# Mutating a nanobody against PqqD

The target was pyrroloquinoline quinone biosynthesis protein PqqD from Planctomycetota.

Target sequence: MNFKKPKKKQKGIITQDIGDEVVLRNADQKTIHVLNTTARIIWDICDGEHTVEDMEHQLRERFSIPDNVNVLDDILNTLNTLSEKGMLEEL

Starting nanobody, numbered sequentially along the chain: QLQLVESGGGLVQAGGSMRLSCAASRNIALFRMGWHRQAPGKQRELVAKITLFGTNYADSVKGRFTISRDNTKNTVYLQMNSLKVEDTAVYYCAAESFTGVGSYWGQGTQVTVSS

Predicted structure:
């Protein structure tokens, strides 16, 4: 999947905070996804205004991730899963 | 894709010590690594985990078991001291990706504690 500026689906997504984690439910597709604290950061900026590069920058700063550690694959895997489960607006 | 291979299990007398190793096929610095165990007839349970935020242990092993990792060797360890017969189980290495999308398990290693 080639993401430019991912955006949360505007309708049909139910969110439930469970402490540090969030449960996302797409009632139409009957899918459920649990976001851990790290994936929550990605989800929170899926607003149509942030690139994958912006997400990488935020994660590296928030968790002091060394430059030589690959973060991009984790971001893309998260976005792919959200897309497959119907949590993101379609391109 | 992450492959995990446990080693170090075997037979040990109660009160003894044993160190388990989990070799990962790639860099694990961001992974949430853990050890689980399953005794015969029981559900698999978390024993210890290690993340960027620190370590956590099951109450039954606190003070006796220590999880650690060596990121240069892509290896996670479980040091088990003061072993008890009730620690007898198959021990599994587990990994969760940084964002929780992927979950990976080893094949397990048998630990048998004799009285």

All structures and binding effects described here were predicted by computation, and none was measured.

## 1. F98→G

The F98→G variant was predicted to bind less strongly than the starting design. In the binder's CDR3 loop, F98 had rested against target T38, F63 and I65, while its backbone hydrogen-bonded to target N36 and T38. The variant could not be placed reliably, probably because glycine left that largely nonpolar patch uncovered.

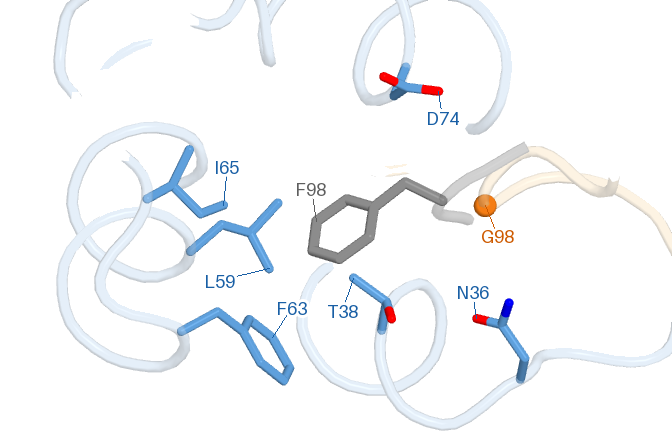
F98→G laid onto the earlier pose near target T38, F63 and I65, with the old side chain gray, the new residue orange and target residues blue. Here and below, any dashes link polar atoms that lie close in one sampled model; the description keeps to bonds found in a majority of the models.

## 2. L30→F/F98→A/T99→V

Once L30→F/F98→A/T99→V was made, the modelled grip was looser than that of the running best. Binder L30, in CDR1, had contacted target I65, V69 and V71, and binder T99, in CDR3, had hydrogen-bonded to target D74 and T78. No dependable pose remained, and the added bulk, missing ring or missing hydroxyl could each have contributed.

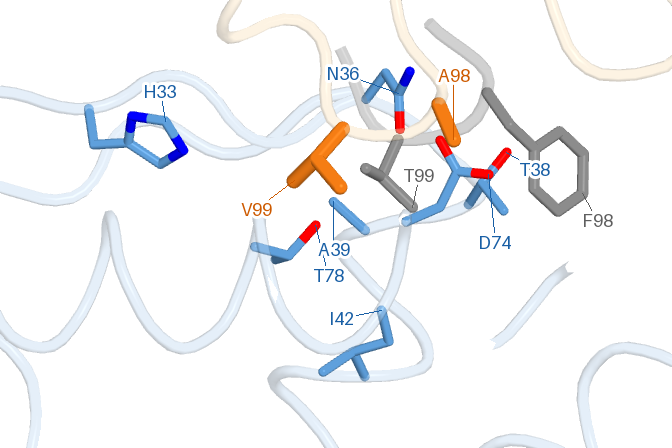
T99→V and F98→A laid onto the earlier pose, beside target T38, D74 and T78.

## 3. F53→Y/S97→T/F98→I

With F53→Y/S97→T/F98→I in place, the binder was predicted to underperform the running best. Its CDR2 residue F53 had leaned on target F63, and its S97 had grazed target N36 and D74. The new arrangement was uncertain. Branched isoleucine may have replaced the flat ring poorly, but its effect was not isolated.

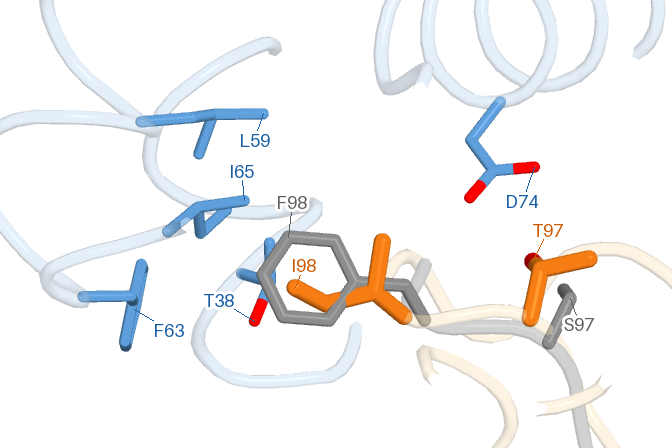
F98→I and S97→T near target T38, F63, I65 and D74.

## 4. T99→S

The computed verdict on T99→S was unfavorable. Besides hydrogen-bonding to target T78 and the backbone of target D74, the threonine had nestled against target T38, A39 and D74. Serine kept a hydroxyl yet gave no reliable pose, suggesting that threonine's methyl group filled space or helped orient that hydroxyl.

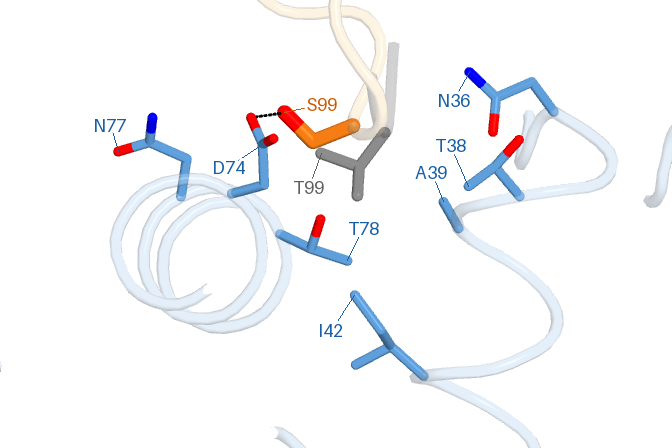
T99→S among target T38, A39, D74 and T78.

## 5. L30→K/F53→I/T99→V

The binder was changed by L30→K/F53→I/T99→V, and predicted binding was impaired. Lysine brought a charge where leucine had met nonpolar target I65, V69 and V71, isoleucine replaced the ring beside target F63, and valine offered no hydroxyl to target T78. The pose was unresolved, and these possible costs could not be separated.

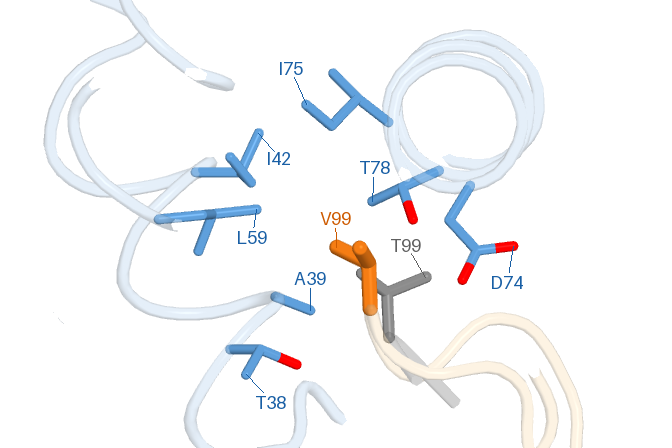
T99→V with target T38, I42, D74 and T78.

## 6. A29→E/R32→K/F98→Y

With A29→E/R32→K/F98→Y, affinity was expected to decrease. In the binder's CDR1, A29 had brushed target V69, while R32 had contacted target N36 and hydrogen-bonded to target T37. No clear placement emerged. A charge at binder position 29 or a hydroxyl at 98 may have suited their nonpolar neighbors poorly, although neither was tested alone.

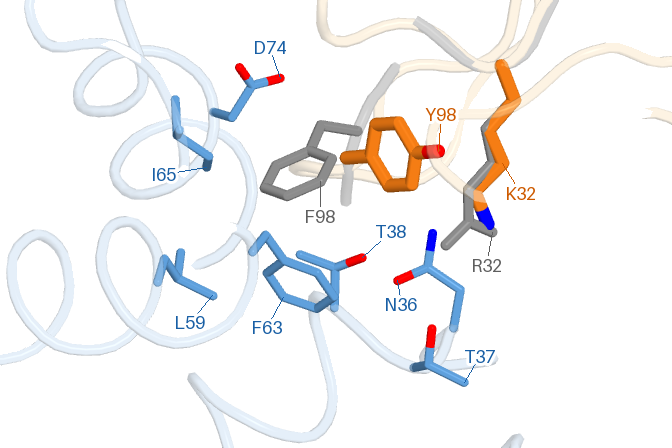
F98→Y and R32→K laid onto the earlier pose, near target N36, T37 and F63.

## 7. R32→N/S97→T/G102→K

The R32→N/S97→T/G102→K variant was predicted to bind about as strongly as the starting design, which remained the running best. The shorter binder N32 lost the hydrogen bond to target T37 and only skimmed target N36. Binder T97 stayed peripheral, and binder K102 just reached target N77. A new contact between binder F53 and target T37 may have offset the loss.

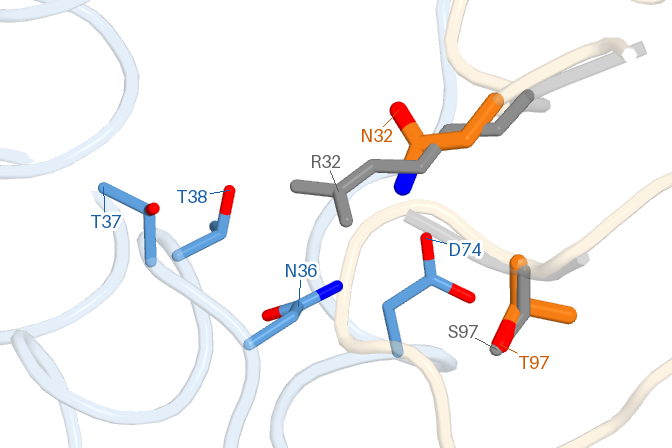
R32→N and S97→T beside target N36, T37 and D74.

## 8. F98→T

Once F98→T was made, the binder was expected to hold the target more loosely than the running best did. Its position became uncertain. Small, polar threonine presumably could not span target T38, F63 and I65 as the ring had.

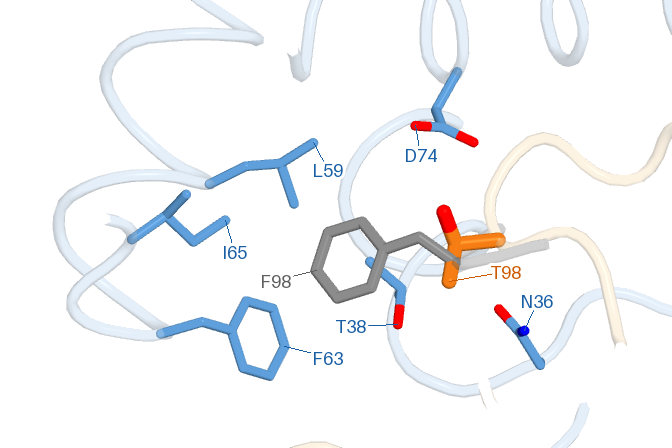
F98→T laid onto the earlier pose, facing target T38, F63 and I65.

## 9. F98→A

With F98→A in place, the binder fell short of the running best in the prediction. No trustworthy pose replaced the old contacts with target N36, T38, F63 and I65. Alanine retained the backbone's hydrogen-bonding groups without glycine's flexibility, so the loss pointed to the missing ring.

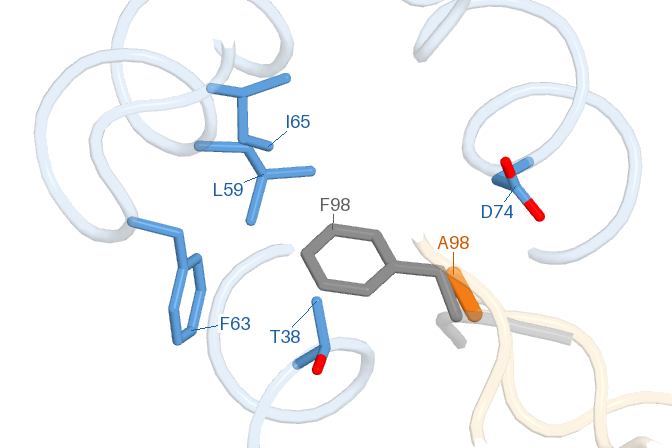
F98→A opposite target L59, F63 and I65.

## 10. A29→V

The computed verdict on A29→V was favorable, and it became the running best. Where alanine had scarcely reached target V69, valine settled against it, and binder F98 gained a contact with target V71. The extra methyl groups plausibly improved the nonpolar fit against this target loop.

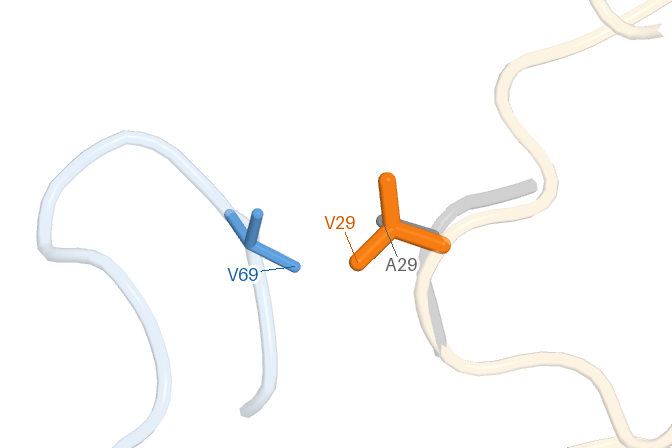
A29→V next to target V69.

## 11. V29→F/S97→L/G100→H

The binder was changed by V29→F/S97→L/G100→H, with no net effect on predicted binding. In a different pose, binder F29 reached target I65 and P66 as well as V69. Binder L97 lay against target D74 and made a backbone hydrogen bond to target N36, while binder H100 grazed target V34. The added contacts brought no evident advantage, and the mutations were not kept.

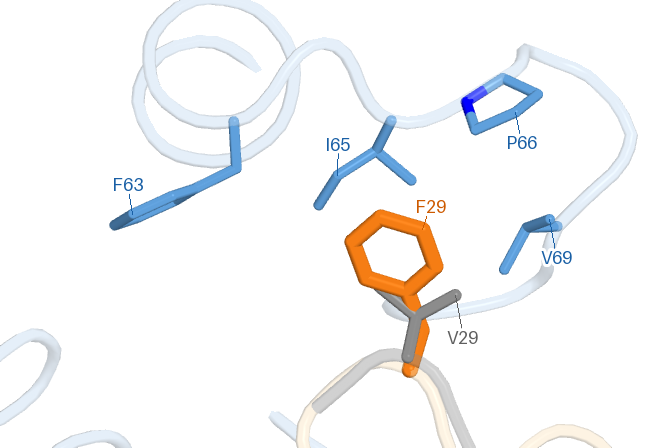
V29→F near target I65, P66 and V69, with the old binder laid onto the new pose.

## 12. L30→Y

With L30→Y, affinity was expected to fall sharply. Leucine had fitted against target I65, V69 and V71, whereas the tyrosine variant could not be positioned with confidence. A long, rigid ring with a polar tip was probably hard to accommodate there.

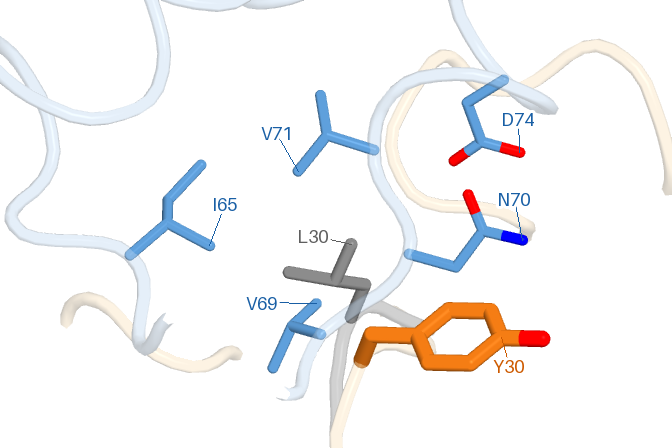
L30→Y beside target I65, V69 and V71.

## 13. R32→N/G100→Q/V101→I

The R32→N/G100→Q/V101→I variant was predicted to bind less strongly than the running best. Binder R32 had hydrogen-bonded to target T37 and T38, binder G100 had brushed target N36, and binder V101 had rested on target N77 and T78. The new pose was uncertain. R32→N had been tolerated in variant 7, so crowding in CDR3 was one possibility, though the backgrounds differed.

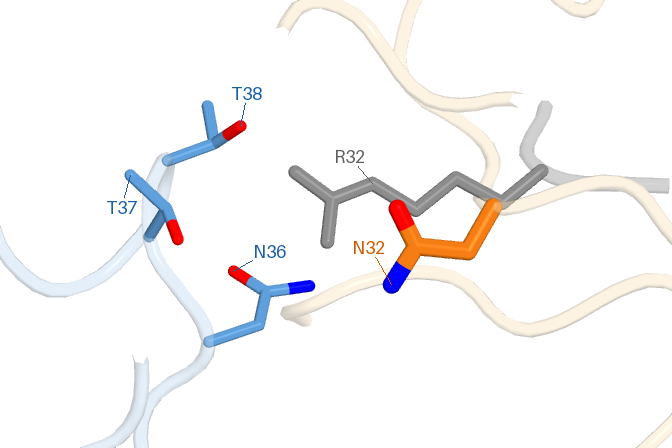
R32→N with target N36, T37 and T38.

## 14. F53→L

Once F53→L was made, the modelled grip tightened, and the mutation joined A29→V in the running best. Leucine preserved the nonpolar contact with target F63. Elsewhere, binder R32 lost contacts with target N36 and T38, binder F98 left target V71, and binder E96 approached the like charge of target E21. These changes did not explain the gain.

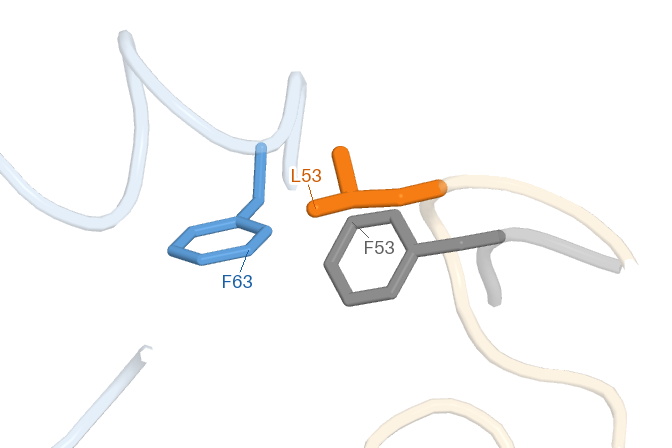
F53→L against target F63.

## 15. V101→N

With V101→N in place, the binder was predicted to underperform the running best. Valine had covered target N77 and T78, but asparagine only grazed target T81 in a shifted pose. Binder L30 left target I65 and V69, and binder F98 lost its backbone hydrogen bond to target T38. New contacts, including a salt bridge from binder R26 to target D74, apparently did not compensate.

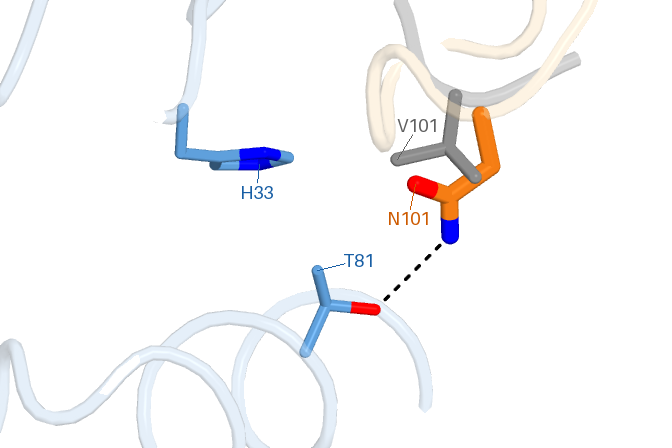
V101→N near target H33 and T81, with the old binder laid onto the new pose.

## 16. I28→R/T51→D/V101→N

The computed verdict on I28→R/T51→D/V101→N was favorable, and all three mutations were carried forward. Binder R28 formed a salt bridge with target D74 where isoleucine had made no lasting contact, while binder position 51 stayed out of contact. Binder N101 now hydrogen-bonded to target T78 and the backbone of target N77. Binder L30 left its nonpolar patch, and binder F31 met target N36 and T37.

Since V101→N alone had been unfavorable, context mattered. The salt bridge may have held a pose that suited asparagine, but no variant isolated it.

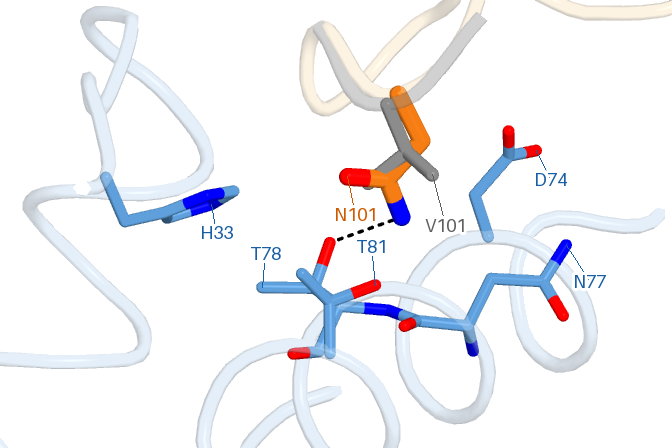
V101→N among target D74, N77 and T78.

## 17. R28→L/E96→R/T99→H

The binder was changed by R28→L/E96→R/T99→H, and predicted binding was severely impaired. Leucine gave up the salt bridge to target D74, and arginine lost glutamate's hydrogen bond to target N36. Histidine lay against target N77 and T81, without threonine's hydrogen bonds to target D74 and T78. The pose shifted, and binder F98 lost its backbone bond to target N36. Removing several polar anchors together probably accounted for the large drop.

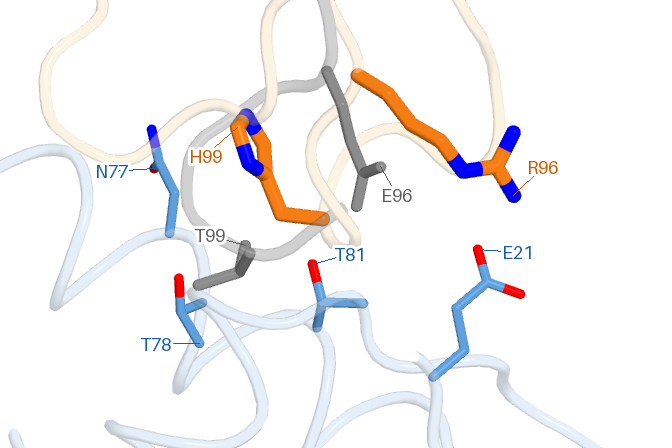
T99→H and E96→R near target E21, N77 and T81, with the old binder laid onto the new pose.

## 18. M33→P/E96→D/S97→G

With M33→P/E96→D/S97→G, affinity was expected to increase, and the variant became the running best. Binder position 33 made no steady contact before or after, binder D96 lost the hydrogen bond to target N36, and binder G97 only brushed that residue. Contacts of binder F31 and L53 around target T37 also disappeared.

However, binder R26 gained a salt bridge with target D73 and a backbone hydrogen bond to target N70, and binder N27 bonded to the backbone of target N68. The benefit was probably indirect, arising from reshaped loops.

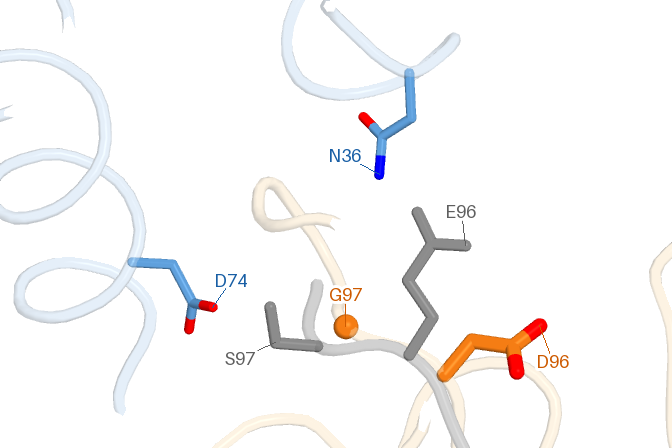
S97→G and E96→D beside target N36 and D74.

## The final design and what the target favored

Variant 18 was the best overall, with predicted binding far better than at the start. It carried I28→R/A29→V/M33→P/T51→D/F53→L/E96→D/S97→G/V101→N.

Final sequence: QLQLVESGGGLVQAGGSMRLSCAASRNRVLFRPGWHRQAPGKQRELVAKIDLLGTNYADSVKGRFTISRDNTKNTVYLQMNSLKVEDTAVYYCAADGFTGNGSYWGQGTQVTVSS

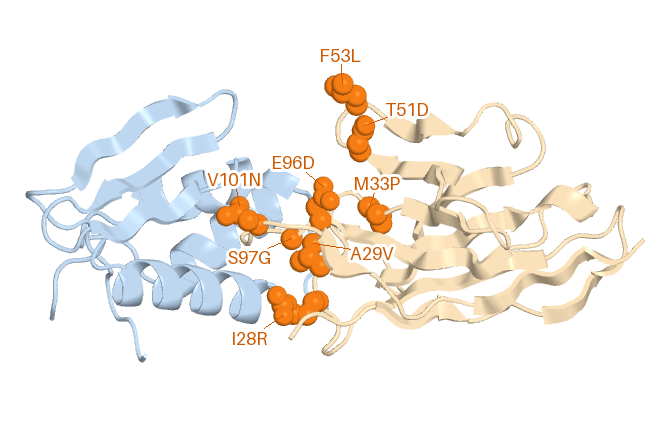
The final complex, with the target pale blue, the binder pale orange and side chains that differ from the start as orange spheres.

The predictions favored a CDR3 core of phenylalanine at binder position 98 and threonine at 99. The ring covered target T38, L59, F63 and I65, while its backbone bonded to target N36 and T38. Threonine combined a close fit against target T38, A39 and I42 with hydrogen bonds to target D74 and T78.

In CDR1, the favored design paired binder R26 and R28 with acidic target D73 and D74, and set nonpolar binder V29 and F31 against target V69 and F63. Leucine was preferred to phenylalanine at binder position 53. Asparagine at binder position 101, which ended up bonded to the backbone of target V34, was favored only alongside other mutations.

The predictions argued against small replacements for binder F98, serine at binder position 99 and, especially, tyrosine at binder position 30. Every variant that altered any of these three positions fared worse, whether alone or in combination.